Interviewer: What is the target, and where does the binder sit?

Designer: It is a TfoX/Sxy family DNA transformation protein from Oceanirhabdus seepicola. The binder, an antibody Fv, is modelled on a mostly helical surface that mixes charged and hydrophobic side chains. Every structure and binding outcome here is a prediction, with no experimental measurement behind it.

Interviewer: The target sequence is: MNNLSKVVNIGKSLEEKLNKVGINSYEELKYLGTNEVIIRLKNEGLEPCLNMSYAIEGAIKGVRWHGLSEGEKKRVREIFERVSQ

The starting heavy and light chains are: VH: QVQLLESGGKLVKPGGSLRLSCAASGFELDLYLLIWIRQAPGKGLEWISYINSDGGFTIYADSLMGRFTISRDNAKNSLYLQMNSLRTEDTAVYYCARADLYYYPASAGYERAEHWGQGTLVTVSS VL: DIVMTQSPLSLPVTPGEPASISCRSSQSSKNSRGRWNLEWYLQKPGQSPQLLIYLVSKRLSGVPDRFSGSGSGTDFTLKISRVEAEDAGVYYCMQSSIFPHTFGGGTKVEIK

Predicted starting complex, target first:
């Protein structure tokens, strides 16, 4: 059973994008990590955005993405910007 | 130019500890997955450990029995392998490798080791 | 863990002739998505291993087209259509579908 639908911050649209890049479970999401997931979404042309990147990090950590610390957000933003160039 | 260079291999006694380093250049380490692979003298290759790009997830071969720890310091562009409780069977050349992942629709990403270091020799002997 | 068994262990080949190396897995081909991630590596004498083939049959850029990979289920094959002297070394298959990833035991190709 795909358990992404029960993960915080992961709605139907994000789940579909994750499935398209080969991520079908919370365990897969965790072992790849936010940086790799953003890279895959970009390379597949699924156009990740900054808010989606925060959603992924929050999902891995089990917190709503607005609950990420400023340091966590800064780290995610820096990776997102480098990948998006 | 992508380059990986292992260091720290030396002779240690059984039960000892040793830390290996892998210095990366020519790429941004924090965008890549990294692995350690070893090869005992005259033997085949053995995959031993994986670390994801931010260090938040690691996996080890069962044969290590929890004695090794992989880590990375992305600011220093370096990968590490801390080896504890060393045994004679840990004698090997240790390689670090950069994993480039691929995916195809409906499948997980795959590690493939395109870029390898030259290896560093660890000898565990009395 | 998945055991990858290679045969033959040693393969002497005359230059210009074909070579075939077998790799067999202890489990049928399943990751969580029903696909095998199988690679072939070559380790030339005194060198680090180099990747040749990934995803069963895809050649890495720069690998000569005399190398081809095939297979499904539990059985995989690396073929060299016309062996050259530079092809000497030990060939390893590796599955990267299920952690922990595992190498085959190796096949030594010798040019006679």

How do they meet?

Designer: Numbering sequentially along each chain, heavy Tyr50, Asn52 and Phe57 and light Phe99 gather around target Tyr31. Heavy Tyr103 lies against target Val21, Arg40 and Glu44, while heavy Glu28 and Asp30 form salt bridges with target Arg82.

Interviewer: Would light phenylalanine 99 to tyrosine raise or lower binding?

Designer: Lower it, according to the prediction. The phenylalanine rests against target Tyr31, and the variant has no reliable placement. Burying an added hydroxyl may be costly here.

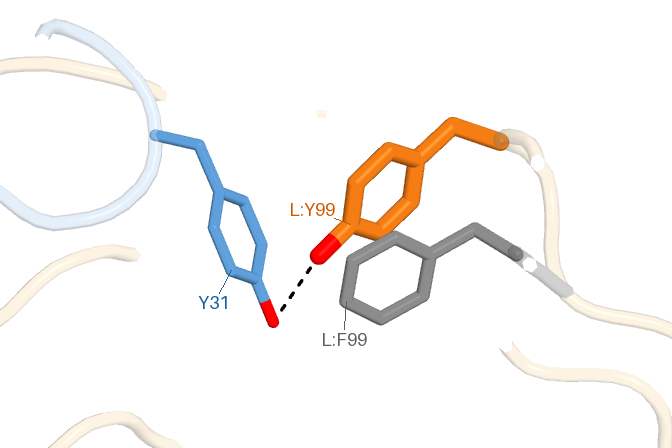
Light phenylalanine 99 to tyrosine beside target Tyr31, with the old side chain gray, the new one orange and the target blue. Here and below, any dashes link polar atoms that lie close in one sampled model; a bond that most other predictions lack is treated as absent in the text.

Interviewer: Is heavy alanine 108 to asparagine, together with heavy tyrosine 110 to glutamate, favourable?

Designer: No, it is predicted to be unfavourable. Both original residues only graze the target, and the variant cannot be placed confidently. Those contacts don't explain the loss or identify the substitution responsible.

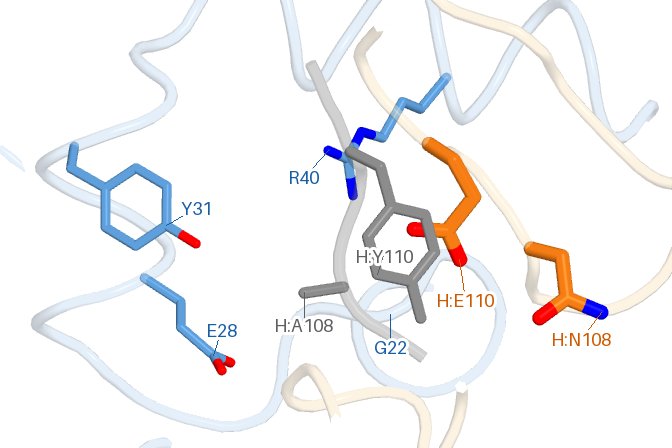
Heavy alanine 108 to asparagine and tyrosine 110 to glutamate, overlaid on the baseline pose near target Gly22, Glu28, Tyr31 and Arg40.

Interviewer: Does heavy glycine 109 to asparagine improve recognition?

Designer: Yes, predicted recognition improves, and this becomes the baseline. The glycine, in CDR-H3, only brushes target Arg40. Asparagine hydrogen-bonds to target Arg40 and the Gly22 backbone, and rests on Leu32. Elsewhere, heavy Glu111 gains a hydrogen bond to target Tyr31, while heavy Asp54 loses its salt bridge to target Arg75. An amide both donates and accepts hydrogen bonds, which probably suits this spot.

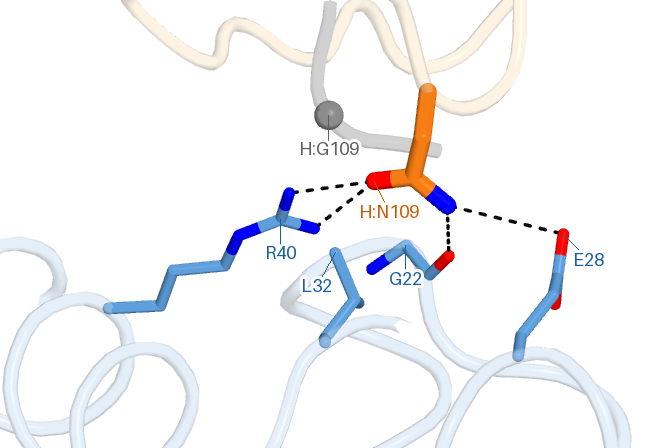
Heavy glycine 109 to asparagine among target Gly22, Glu28, Leu32 and Arg40.

Interviewer: After heavy phenylalanine 57 to tyrosine, does the binder attach better?

Designer: No, it is expected to attach about as before, so the baseline stands. Both rings lie against target Lys30 and Tyr31. The hydroxyl adds a hydrogen bond to target Glu27, and light Ser32 picks one up with target Glu28. Such bonds may merely replace bonds to water.

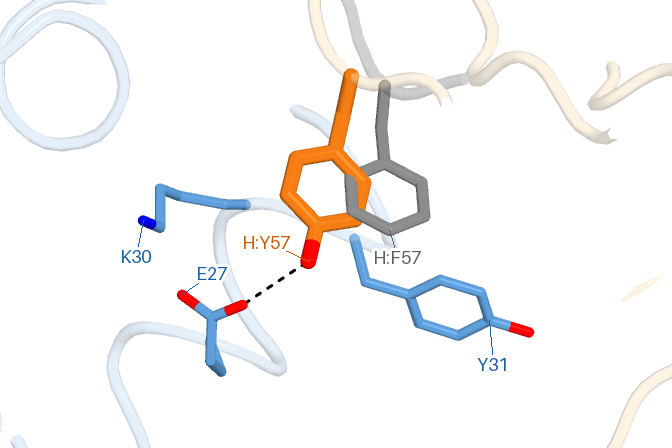
Heavy phenylalanine 57 to tyrosine beside target Glu27, Lys30 and Tyr31.

Interviewer: Is heavy aspartate 30 to glutamine worth it?

Designer: Not for binding; no change is expected, and the aspartate stays. The backbone hydrogen bond to target Asn35 survives, while the salt bridge to target Arg82 gives way to contact with Ile79, apparently an even trade.

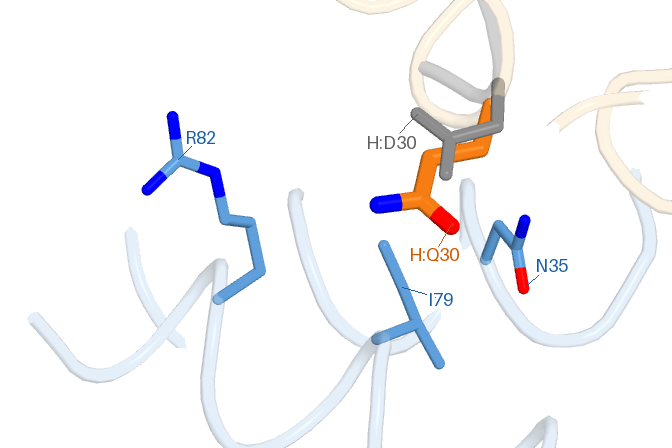
Heavy aspartate 30 to glutamine near target Asn35, Ile79 and Arg82.

Interviewer: What is the expected effect of heavy aspartate 54 to threonine?

Designer: It is expected to diminish binding. The aspartate sits near target Glu57, so removing its charge might seem helpful, yet the variant has no dependable bound arrangement. That contact doesn't explain the result.

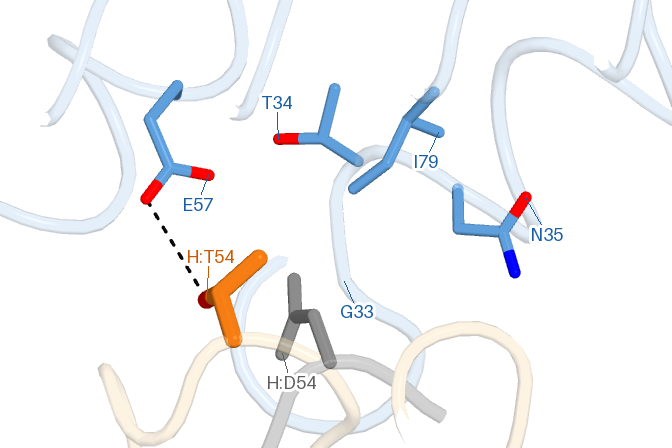
Heavy aspartate 54 to threonine near target Thr34, Asn35 and Glu57.

Interviewer: Would heavy asparagine 52 to leucine, with heavy tyrosine 103 to lysine, raise or lower binding?

Designer: Lower it sharply, by prediction, leaving the placement uncertain. Heavy Asn52 hydrogen-bonds to the backbone of target Lys30 and Tyr31, which a leucine side chain cannot do. Heavy Tyr103 covers target Val21, Arg40 and Glu44 and hydrogen-bonds to the last. Either loss could matter.

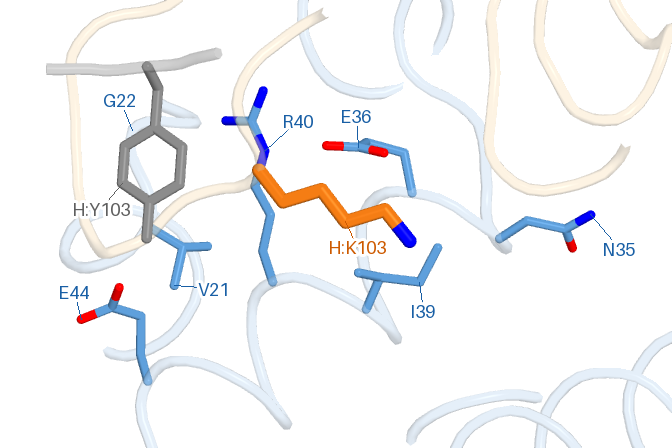
Heavy tyrosine 103 to lysine, overlaid on the baseline pose near target Val21, Arg40 and Glu44.

Interviewer: Is heavy serine 53 to tyrosine a favourable substitution?

Designer: No, it is computed to be strongly unfavourable. The serine lightly touches target Leu32, Asn35 and Glu36, and no convincing complex emerges with tyrosine. There may be too little room for a ring.

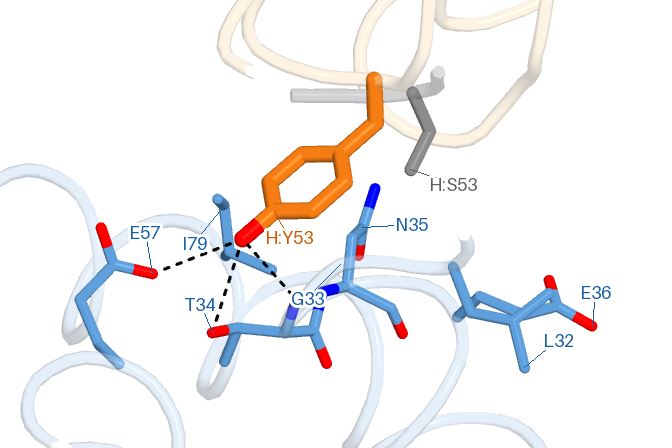
Heavy serine 53 to tyrosine beside target Leu32, Asn35 and Glu36.

Interviewer: Does heavy aspartate 54 to tyrosine, with heavy tyrosine 102 to aspartate, improve recognition?

Designer: No, predicted recognition worsens greatly. In the baseline, heavy Asp54 neighbours target Glu57 and heavy Tyr102 just reaches target Arg40. The variant's position is too uncertain to show what goes amiss, and neither substitution can be singled out.

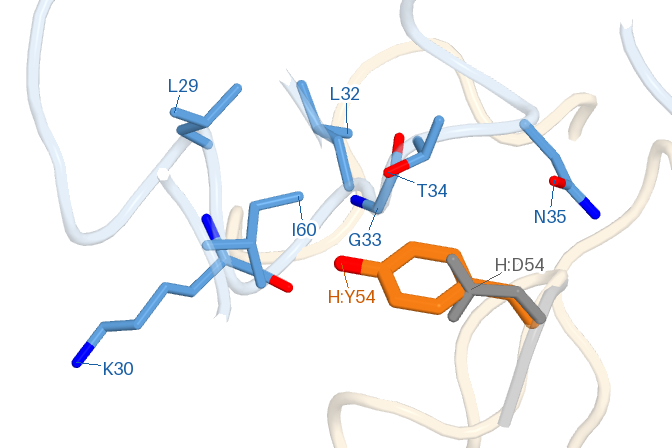
Heavy aspartate 54 to tyrosine, overlaid on the baseline pose near target Gly33, Thr34 and Asn35.

Interviewer: With heavy leucine 101 to phenylalanine, does it attach better?

Designer: Yes, it is predicted to attach better, and the substitution joins the baseline. Leucine contacts target Leu32 and Glu36, whereas phenylalanine contacts Tyr31 and Leu32, plausibly a better hydrophobic match. Heavy Leu31 also reaches target Ile79 and heavy Tyr103 reaches target Gly22, though heavy Glu111 loses its bond to target Tyr31.

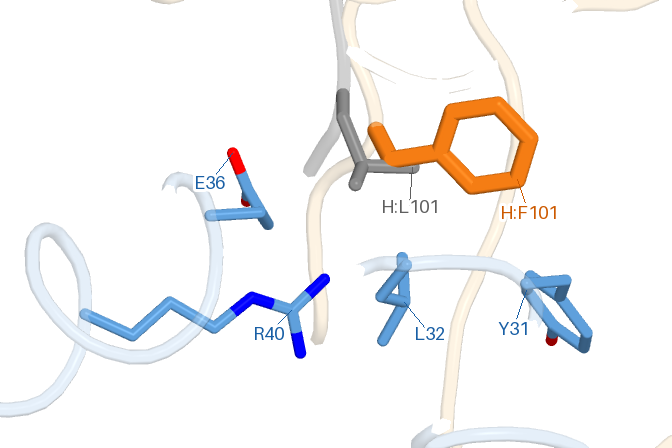
Heavy leucine 101 to phenylalanine among target Tyr31, Leu32, Glu36 and Arg40.

Interviewer: Is light serine 32 to arginine worth making?

Designer: Not for binding; no change is predicted, so the serine remains. It hydrogen-bonds to target Glu28, whereas arginine finds no lasting contact. A nearby opposite charge doesn't guarantee a salt bridge.

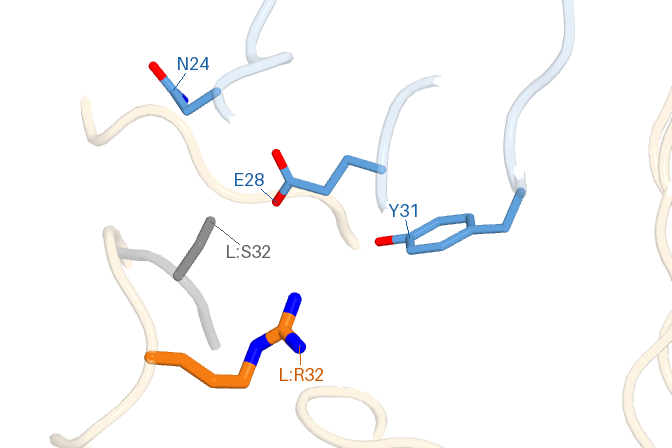
Light serine 32 to arginine near target Asn24, Glu28 and Tyr31.

Interviewer: What should heavy phenylalanine 57 to valine do?

Designer: It is expected to diminish binding greatly, with no trustworthy pose remaining. Valine is probably too short to replace the ring's broad contact with target Lys30 and Tyr31.

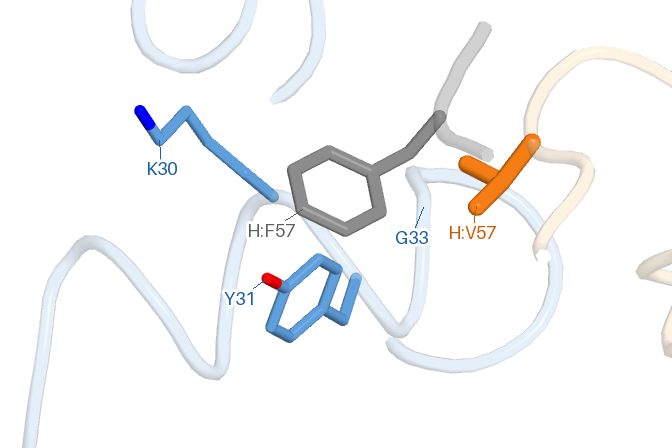
Heavy phenylalanine 57 to valine beside target Lys30, Tyr31 and Gly33.

Interviewer: Would heavy tyrosine 102 to glutamate raise or lower binding?

Designer: Lower it, in the prediction. Tyrosine only skims target Arg40, and glutamate holds no steady contact. Heavy Asn109 loses a hydrogen bond to target Glu28 and heavy Tyr103 leaves target Gly22, although heavy Leu33 and Glu111 gain contacts around target Tyr31. The effect may be indirect, through loop shape.

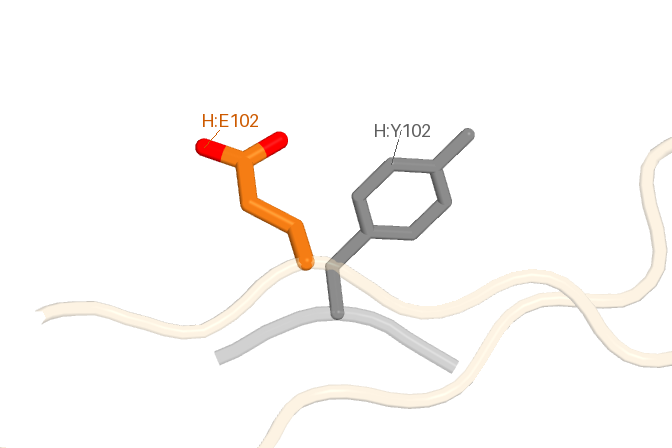
Heavy tyrosine 102 to glutamate, with no target residue close enough to draw.

Interviewer: Is heavy asparagine 109 to isoleucine favourable?

Designer: No, it is predicted to be unfavourable. Here asparagine hydrogen-bonds to target Glu28, Arg40 and the Gly22 backbone. Isoleucine nestles against target Gly22, Ile23, Leu32 and Arg40 but makes none of those bonds. Filling this space seems less useful than satisfying its polar groups.

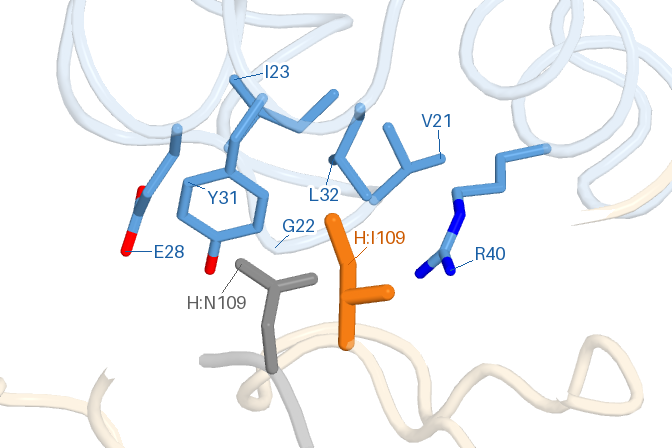
Heavy asparagine 109 to isoleucine among target Gly22, Ile23, Glu28, Leu32 and Arg40.

Interviewer: Does heavy phenylalanine 57 to tyrosine, with heavy tyrosine 110 to glycine, improve recognition?

Designer: Yes, predicted recognition improves greatly, and both enter the baseline. Heavy Tyr57 keeps the contacts with target Lys30 and Tyr31 and hydrogen-bonds to Glu27. Heavy position 110 has no stable target contact before or after. Light Arg33 gains contact with target Asn24, while heavy Tyr103 leaves target Gly22.

Tyr57 alone is neutral on an earlier baseline, so glycine may help by letting CDR-H3 settle differently. Without a variant isolating it, the credit belongs to the pair.

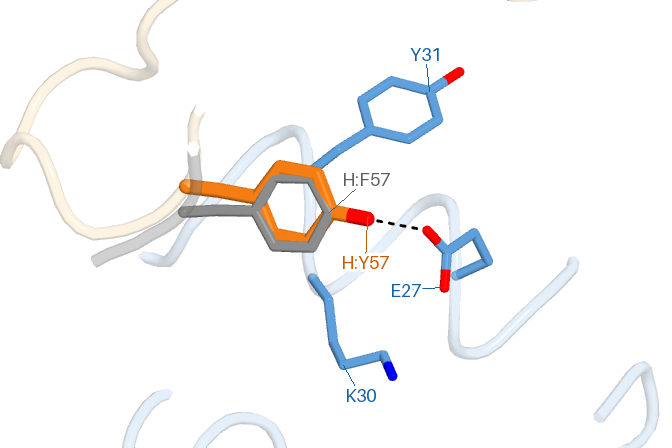
Heavy phenylalanine 57 to tyrosine with target Glu27, Lys30 and Tyr31.

Interviewer: After heavy tyrosine 103 to methionine, does it attach better?

Designer: No, it is expected to attach less well. Methionine still touches target Val21, Arg40 and Glu44, but the hydrogen bond to Glu44 disappears. A new backbone bond from heavy Phe101 to target Arg40 apparently cannot make up for the missing hydroxyl and ring.

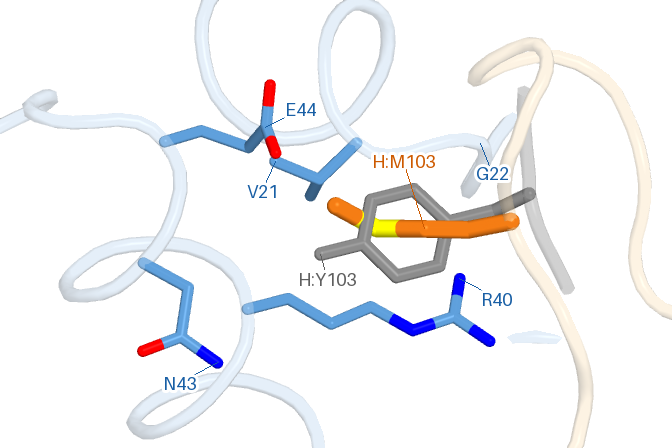
Heavy tyrosine 103 to methionine beside target Val21, Arg40 and Glu44.

Interviewer: Is heavy tyrosine 57 to tryptophan, with light arginine 33 to tyrosine, worth it?

Designer: Probably not; binding is predicted to fall steeply. Tryptophan stays against target Lys30 and Tyr31 but loses the Glu27 bond. Light Arg33 has a hydrogen bond to target Asn24 and a salt bridge to target Glu28, whereas tyrosine merely brushes target Gly22 and Asn24. Heavy Tyr50 also loses hold of target Tyr31, and heavy Glu28 stops packing against target Arg82. Either substitution could be responsible.

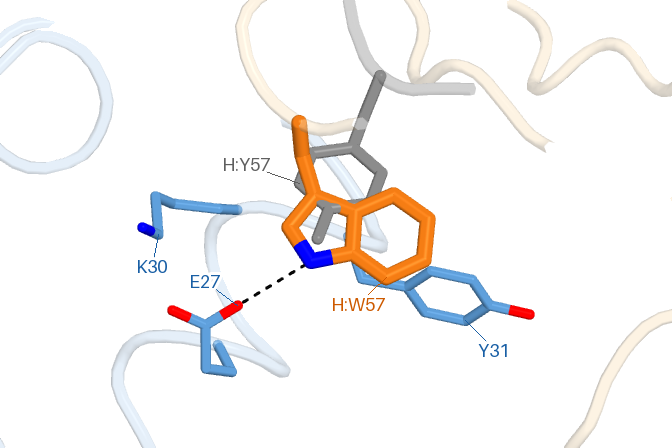
Heavy tyrosine 57 to tryptophan beside target Glu27, Lys30 and Tyr31.

Interviewer: Which design is best overall?

Designer: The one with four heavy substitutions: phenylalanine 57 to tyrosine, leucine 101 to phenylalanine, glycine 109 to asparagine and tyrosine 110 to glycine. It is predicted to bind far better than the start, with a confidently modelled interface.

Its sequences are: VH: QVQLLESGGKLVKPGGSLRLSCAASGFELDLYLLIWIRQAPGKGLEWISYINSDGGYTIYADSLMGRFTISRDNAKNSLYLQMNSLRTEDTAVYYCARADFYYYPASANGERAEHWGQGTLVTVSS VL: DIVMTQSPLSLPVTPGEPASISCRSSQSSKNSRGRWNLEWYLQKPGQSPQLLIYLVSKRLSGVPDRFSGSGSGTDFTLKISRVEAEDAGVYYCMQSSIFPHTFGGGTKVEIK

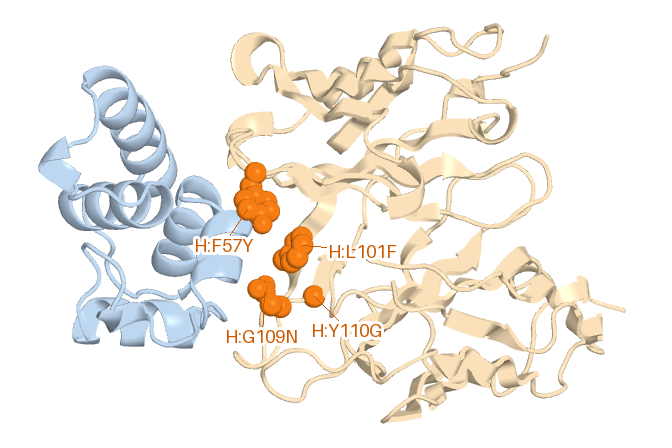
The whole final complex, with the target pale blue, the binder pale orange and side chains that differ from the start as orange spheres.

Interviewer: What does this target want from a binder?

Designer: The predictions favour aromatic rings around target Tyr31: heavy Tyr50, Tyr57 and Phe101, and light Phe99. Around target Arg40 they favour side chains that also hydrogen-bond, namely heavy Tyr103, reaching target Glu44, and heavy Asn109, whose final partners are target Tyr31 and Arg40. Heavy Gly110 is favoured in company with Tyr57.

Salt bridges complete the modelled interface: light Arg33 with target Glu28, heavy Glu28 and Asp30 with target Arg82, and heavy Asp54 once again with target Arg75. Heavy position 30 tolerates glutamine, and light position 32 arginine.

The predictions argue against a large ring at heavy 53, valine at heavy 57, a hydrophobic replacement at heavy 103 or 109, and an added hydroxyl at light 99. They also favour keeping heavy Asp54 and Tyr102, even though a nearby like charge or a faint contact can make such residues look dispensable.